Antibody edits against TusB

The target is the sulfurtransferase complex subunit TusB from Zooshikella: MAILHTVNKSAASHPALEQCLATMQADSALLLIENGVLNAINEGLKADQLALLAAQKRLYVLEVDAIARGITQRLLPNTQLVDDSEFVRLCTVFDTVQSWY

The starting antibody Fv, numbered sequentially along each chain, is: VH: EVQLVESGGGLIQPGGSLRLSCAASGFTISDYFMSWVRQAPGKGLEWVSVIYNERIIYYADSVKGRFTISRDNSKNTLYLQMSSLRAEDTAVYYCARNYNWRLDYWGQGTMVTVSS VL: DIQMTQSPFTLSASVGDRVTITCRASQSIYFDLNWYQQKPGKAPKLLIYAADRLQSGVPSRFSGSESGTDFTLTISSLQPEDFATYYCQQDRQYPFTFGQGTKVEIK

Folding the sequences together gives this model.
């Protein structure tokens, strides 16, 4: 069952991302939203694991949240930025959406 | 300006080995995924390999086990080590910068000919 | 592997013509499709990415569109410099396969 996981918190302050990564299956993807987008910068605590997801086209970042935080030029290479319409479409591709707080 | 310059092509016998180089300028190679794409004479384009770092490397099935992609960040240079070469490996080999999954800058290519 | 089938393989056209090249994916690739132009003896050049986004410096007469697994490159008014071979490429999953190419020739 393919799951779109969403994480809205930074790994620097909350365990949400770490818990999500521990349960993710190979057919699932990760969407970072709100403060969760801060995880996707090169210097992030989980940057190595996220780079592997990005290389498999399994790492998404909500564009509006990245712009609001001024980090679009600092994102891990080949991270997929999605706008609101792409986000809605993305949610229809997966069997389930699982949110992590 | 972004430039990519391939070198190291030539004539080689089947079973031989050859190393291609791609010197990059105008950007830092370690900030990007970097790709090799080849084109046999009179034929279409074929993706060969991509690297971001030592743990993130992918190959086309036709070259897996025979070709090794690598880079030297201190020289800003991408490499393709080719071994066990076959006649069907004859092609122009391009290096290209992969930016957000598209190949936005390409080198001029270097010709590899594998024939007895 | 995802196969990319281009048509036509060869197209004859005159300057000023509207030219349409199609590319069909063997499975869903969403909008993960790029178009490249290649002139004889030269490296390919990126024209369109994400199915319909125009690369910087590419003339606005080039456009891309999608419907399901069908992708289209359109040149609204063909210019002399547009006689070349055009390739689509999917970037949805490894290996990142190309179409066979479409050669646009002078009629």
């Amino acid at each position: 069952m393919a799951i779109l996981h969403t994480v809205n918190k930074s790994a620097a302050s909350h365990p949400a991302l770490e818990q999500c990564l521990a349960t993710m299956q190979a057919d699932s993807a990760l969407l970072l939203i709100e403060n969760g987008v801060l995880n996707a910068i090169n210097e992030g605590l989980k940057a190595d694991q996220l780079a592997l997801l990005a290389a498999q086209k399994r790492l998404y970042v909500l564009e509006v949240d990245a712009i609001a935080r001024g980090i679009t030029q600092r994102l891990l290479p080949n991270t997929q930025l999605v706008d609101d319409s792409e986000f809605v479409r993305l949610c229809t591709v997966f069997d389930t959406v699982q949110s992590w707080y | 300006e972004v430039q990519l310059v391939e070198s190291g092509g030539g004539l080689i016998q089947p079973g031989g080995s050859l190393r291609l180089s791609c010197a990059a300028s105008g950007f830092t190679i370690s900030d990007y995924f970097m790709s090799w794409v080849r084109q046999a004479p009179g034929k279409g384009l074929e993706w060969v390999s991509v690297i971001y770092n030592e743990r993130i490397i992918y190959y086309a099935d036709s070259v897996k086990g025979r070709f090794t992609i690598s880079r030297d960040n201190s020289k800003n240079t991408l490499y393709l080590q080719m071994s066990s070469l076959r006649a069907e490996d004859t092609a122009v080999y391009y290096c290209a910068r992969n930016y957000n999954w598209r190949l936005d800058y390409w080198g001029q290519g270097t010709m590899v000919t594998v024939s007895s | 592997d995802i196969q990319m089938t281009q048509s036509p393989f060869t197209l004859s056209a005159s300057v000023g013509d509207r030219v349409t090249i199609t590319c069909r994916a063997s499975q869903s690739i969403y909008f993960d499709l790029n178009w490249y132009q290649q002139k004889p003896g030269k490296a390919p050049k990126l024209l369109i990415y994400a199915a319909d986004r125009l690369q910087s410096g590419v003339p606005s007469r080039f456009s891309g569109s999608e419907s399901g697994t069908d992708f289209t490159l359109t040149i609204s008014s063909l210019q002399p410099e547009d006689f070349a071979t055009y390739y689509c490429q999917q970037d949805r999953q490894y290996p990142f396969t190309f179409g066979q190419g479409t050669k646009v020739e002078i009629k």

All structures and binding effects described here are computed, and none has been measured.

1. What does heavy-chain Y58M do in CDR-H2? It is predicted to impair binding, so the starting design remains the parent. The tyrosine brushes target A55 and Q56, while methionine finds no lasting partner. Light-chain R53 gains a salt bridge to target D83, but even a lightly touching ring may be worth keeping here.

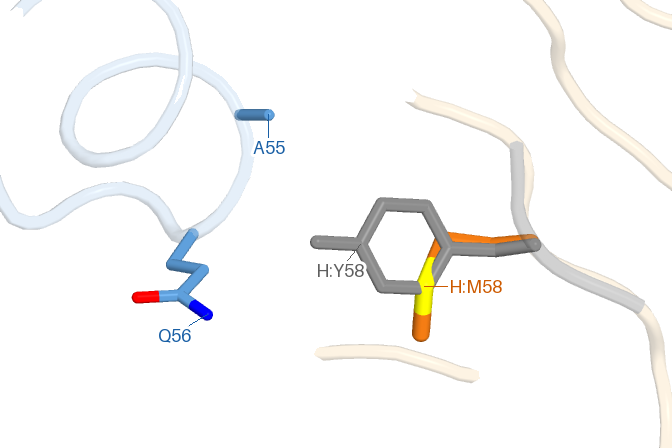
Heavy-chain Y58M beside target A55 and Q56, with the old side chain gray, the new one orange and target residues blue. Only one of the repeated predictions is pictured each time, with dashes for its possible hydrogen bonds; some don't hold up in repeat predictions, and the text doesn't count them.

2. How do heavy-chain F33Y in CDR-H1 and Y99F in CDR-H3 fare together? The pair scores above the parent and is carried forward. Tyrosine 33 keeps the ring's contacts with target A55, P77 and N78 and adds a hydrogen bond to the A55 backbone. Either ring at 99 only grazes target N78. The new bond may help, though neither edit is tested alone.

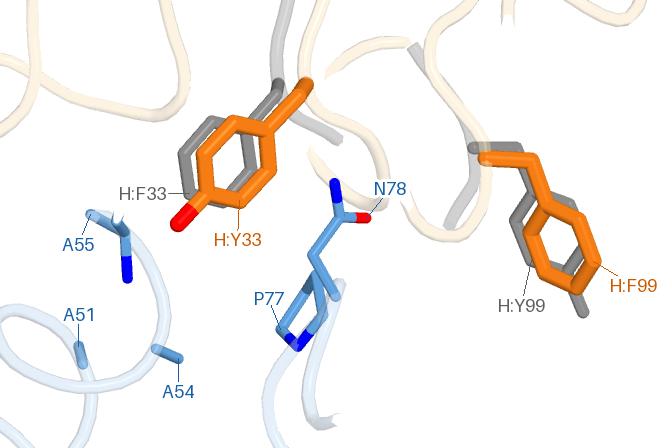
Heavy-chain F33Y and Y99F with target A55, P77 and N78.

3. What follows from heavy-chain N100H and light-chain R92Y, both in third CDRs? Computed binding goes down, and the parent stays. Histidine keeps the backbone hydrogen bond to target N78. Tyrosine still skims target K57 but loses arginine's faint touch on target Y60. Such small changes leave the decline unexplained.

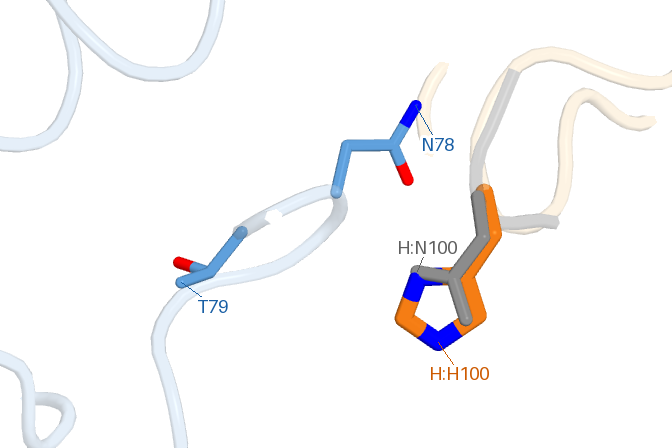
Heavy-chain N100H near target N78 and T79.

4. What if heavy-chain N98H is made alone in CDR-H3? The calculation strongly disfavors it, and it is dropped. Asparagine hydrogen-bonds to target N78, which histidine hardly reaches, although heavy-chain W101 gains a backbone bond to that residue. The bulkier ring may fit poorly against this target loop.

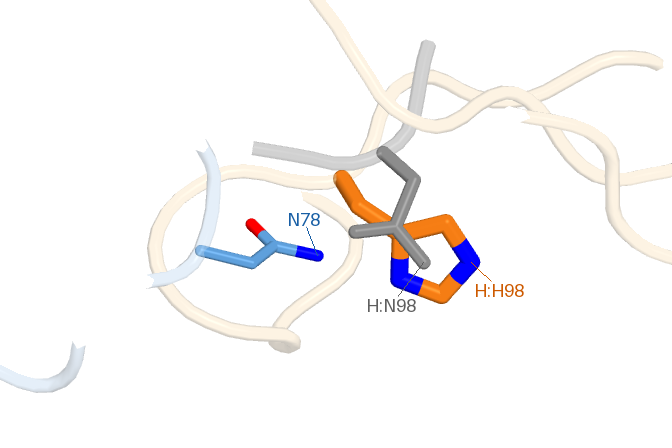
Heavy-chain N98H beside target N78.

5. How does light-chain Y30I in CDR-L1 compare? It is predicted to improve binding and joins the parent. Tyrosine lies against R89 and V93 on a target helix; isoleucine keeps the V93 contact and makes a backbone hydrogen bond to R89. Light-chain F31, D32 and R92 gain contacts with target E86, Q80 and Y60, respectively. A compact hydrophobic side chain probably lets the light chain settle better.

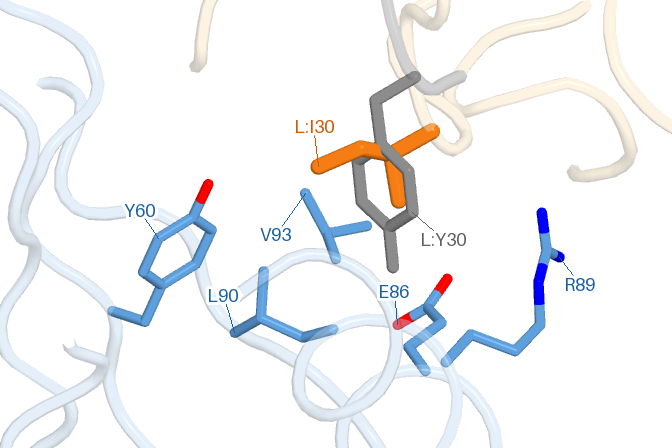
Light-chain Y30I among target Y60, E86, R89, L90 and V93.

6. What comes of heavy-chain Y33F with light-chain D32E and, in CDR-L2, R53H? The variant scores about level with the parent, which is kept. Either ring at 33 meets target A55, P77 and N78, and the tyrosine's hydrogen bond is already absent from this parent's model. Glutamate preserves the salt bridge to target K57 while moving its hydrogen bond from target Q80 to Y60. Histidine trades salt bridges with target D83 and E86 for a hydrogen bond to D83. Gains and losses may cancel.

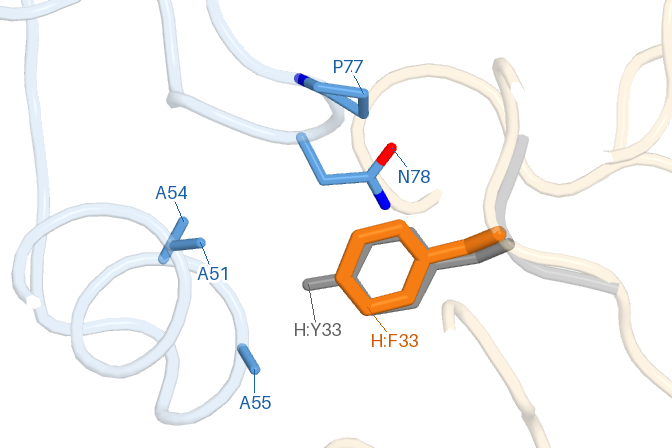
Heavy-chain Y33F with target A55, P77 and N78.

7. Where do heavy-chain Y52T in CDR-H2 and N100Y lead? Computed binding falls sharply, so neither is kept. Threonine touches target A55 instead of P77, while tyrosine 100 spreads over target N78, T79 and L81. Heavy-chain N98 and W101 lose their hydrogen bonds to target N78, and heavy-chain I56 leaves target A51. Removing one ring and adding another may unsettle the grip on the target loop.

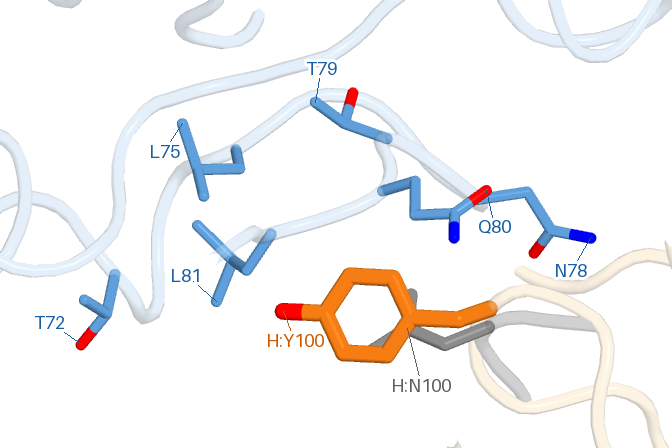
Heavy-chain N100Y with target N78, T79 and L81.

8. What about heavy-chain Y52F and N98G with light-chain A50S in CDR-L2? The calculation favors the trio, which makes the new parent. Phenylalanine meets target A55 and N78 in place of P77, glycine gives up the hydrogen bond to target N78, and serine only brushes target Q80 and E86. Heavy-chain F99 now rests on target P77, and heavy-chain N100 exchanges its bond to target N78 for bonds to the P77 and T79 backbones. Heavy-chain Y33 and I56 let go of target A55. Glycine may give CDR-H3 room to reseat, but the credit cannot be divided.

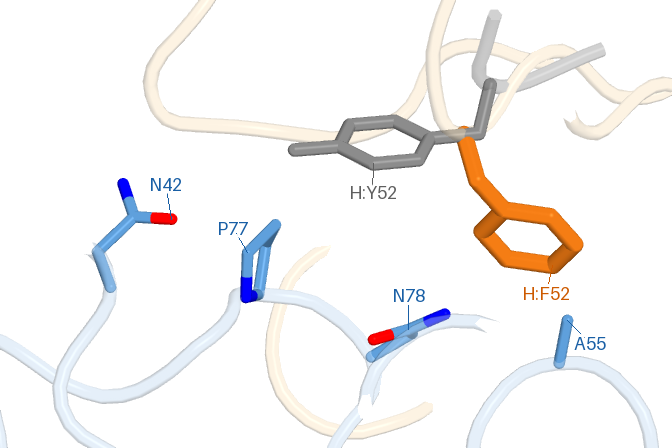
Heavy-chain Y52F with target A55, P77 and N78.

9. What happens with heavy-chain Y33D plus light-chain F31W and D32P? They score far below the parent and are discarded. Aspartate hydrogen-bonds to target N78 but no longer covers P77. Tryptophan keeps target L90 and reaches Y60, abandoning V82, E86 and R89. Proline forfeits the salt bridge to target K57 and the hydrogen bond to Q80. CDR-H3 also loses its new hold on target P77 and T79.

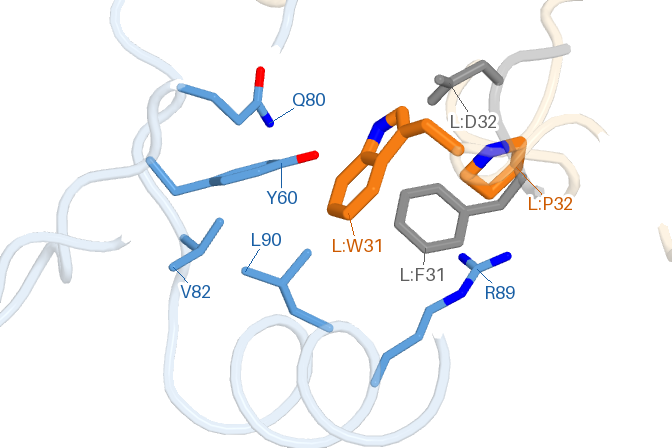
Light-chain F31W and D32P with target Y60, Q80, V82, R89 and L90, the old binder laid onto the new pose.

10. How do heavy-chain Y33A and F52Y fare with light-chain Q93E in CDR-L3? They are predicted to impair binding greatly, and the parent stands. Alanine leaves target P77 and scarcely meets N78. Tyrosine 52 contacts target A51, A54, A55 and P77, yet CDR-H3 again loses its hold on target P77 and T79. Neither residue at light-chain 93 engages the target steadily. The missing ring at heavy-chain 33 is a plausible cause.

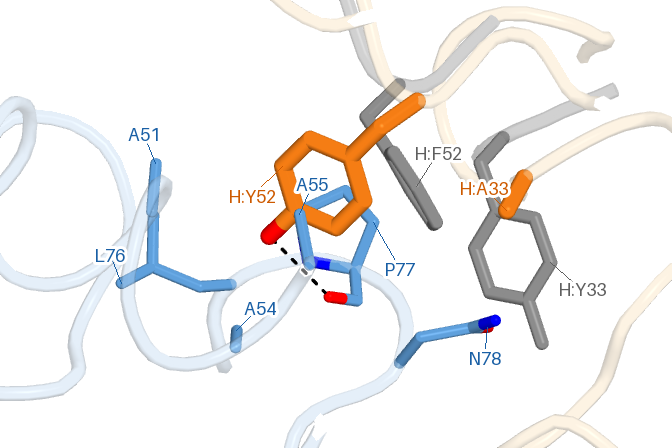
Heavy-chain F52Y and Y33A with target A51, A54, A55, P77 and N78.

11. What is the effect of heavy-chain Y32W in CDR-H1 with light-chain I30E? The pair is heavily disfavored by the calculation and set aside. In the parent, the tyrosine grazes target P77 and the isoleucine lies against target R89 and V93. The variant cannot be placed reliably, so its contacts are unknown. A charge beside the target valine could be costly, as could the larger ring.

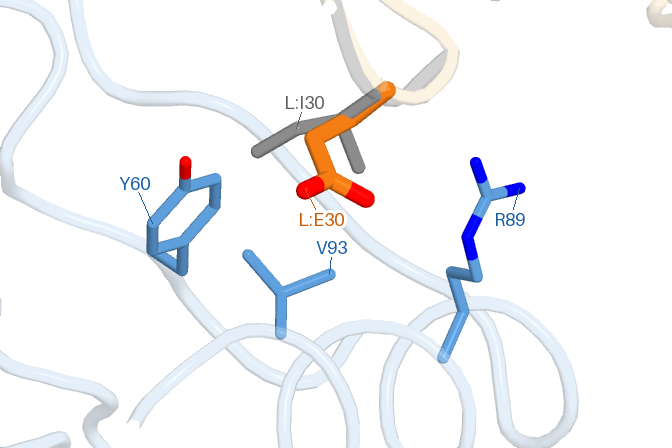
Light-chain I30E near target Y60, R89 and V93, the variant laid onto the earlier design's pose.

12. What does heavy-chain F52D do by itself? Computed binding goes down steeply, leaving the parent in place. Phenylalanine sits against target A55 and N78, whereas aspartate makes only glancing contact with N78. Heavy-chain I56 loses target A51 and L52, and heavy-chain Y33 loses target P77. A short, charged group seems ill suited to this largely nonpolar patch.

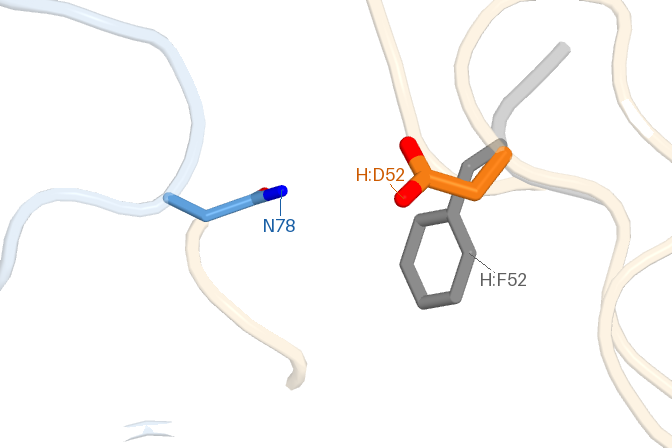
Heavy-chain F52D beside target N78, the old binder laid onto the new pose.

13. How do heavy-chain N100Q and light-chain D91W in CDR-L3 compare? Predicted binding is essentially unchanged, and they are not adopted. Glutamine keeps the backbone bond to target P77 and the contact with L81 but loses hydrogen bonding to T79. Tryptophan replaces the salt bridge and backbone bond to target K57 with packing against K57 and Q80. That packing, or a new salt bridge from light-chain R53 to target D83, may offset the losses.

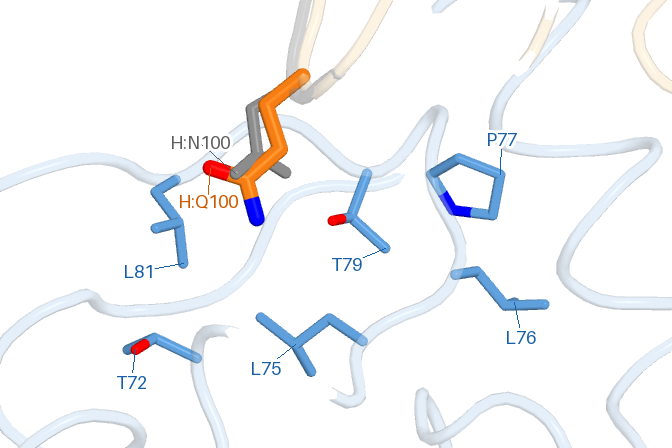
Heavy-chain N100Q with target P77, T79 and L81.

14. What results from heavy-chain Y58I with light-chain I30H? The variant scores far below the parent and goes no further. Isoleucine 58 loses the tyrosine's light contacts with target L52, A55 and Q56, echoing round 1. Histidine keeps target V93 but lets go of R89. Heavy-chain N100 shifts from target P77 and T79 toward Q80 and L81. Either edit could be responsible.

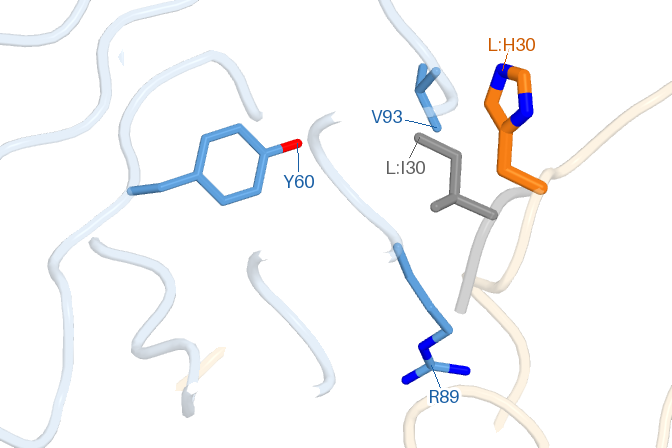
Light-chain I30H near target Y60, R89 and V93.

15. What about heavy-chain F52W with light-chain R53L? A large loss of binding is predicted, so the parent is retained. The variant has no trustworthy modelled position on the target. Tryptophan may be too big for phenylalanine's place by target A55 and N78, and leucine cannot make arginine's salt bridges to target E63 and E86.

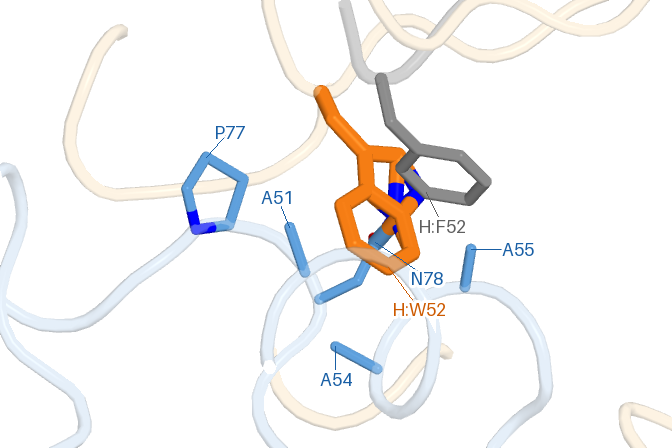
Heavy-chain F52W with target A51, A54, A55, P77 and N78.

16. How do light-chain I30F, F31H and D91Q fare? The calculation strongly disfavors them, and none is kept. Phenylalanine 30 holds target R89 but swaps V93 for L90. Histidine only skims target E86 and R89, leaving V82 and L90. Glutamine keeps the backbone bond to target K57 without the salt bridge. Since round 13 loses that bridge with little net change, the weaker hydrophobic contact at light-chain 31 is a likelier suspect.

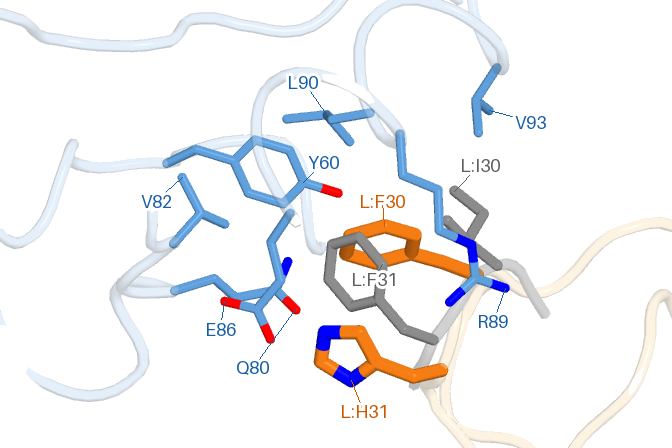
Light-chain I30F and F31H with target V82, E86, R89, L90 and V93.

The best design comes from round 8 and scores far above the start, with a confidently modelled interface. It carries heavy-chain F33Y, Y52F, N98G and Y99F and light-chain Y30I and A50S: VH: EVQLVESGGGLIQPGGSLRLSCAASGFTISDYYMSWVRQAPGKGLEWVSVIFNERIIYYADSVKGRFTISRDNSKNTLYLQMSSLRAEDTAVYYCARGFNWRLDYWGQGTMVTVSS VL: DIQMTQSPFTLSASVGDRVTITCRASQSIIFDLNWYQQKPGKAPKLLIYSADRLQSGVPSRFSGSESGTDFTLTISSLQPEDFATYYCQQDRQYPFTFGQGTKVEIK

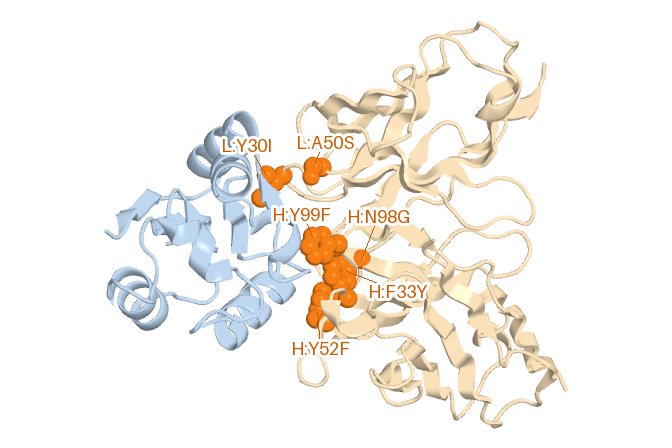
The final complex, with the target pale blue, the binder pale orange and side chains that differ from the start as orange spheres.

What does this target want from a binder? The predictions favor a heavy chain that surrounds the target's P77–T79 loop and the neighboring helix. That means six-membered aromatic rings at heavy-chain 33, 52 and 99, glycine at 98 in that company, and an amide at 100 that can hydrogen-bond to the loop. Heavy-chain W101 covers target A55, K57, N78 and Q80, while heavy-chain I56 meets target A51 and L52 and heavy-chain R55 pairs with target D48; these three are never varied.

On the light chain, the predictions favor isoleucine at 30 and phenylalanine at 31 against the target helix bearing R89, L90 and V93. Complementary charges complete the modelled interface: light-chain D32 and D91 meet target K57, and light-chain R53 meets target E63 and E86, although some combinations replace the charge at 53 or 91 with little net change.

The clearest things to avoid, each disfavored alone, are aspartate at heavy-chain 52, histidine at heavy-chain 98 and methionine in place of heavy-chain Y58. Combined edits also argue, less directly, against losing the ring at heavy-chain 33, placing polar residues at light-chain 30 or 31, and removing the acid at light-chain 32.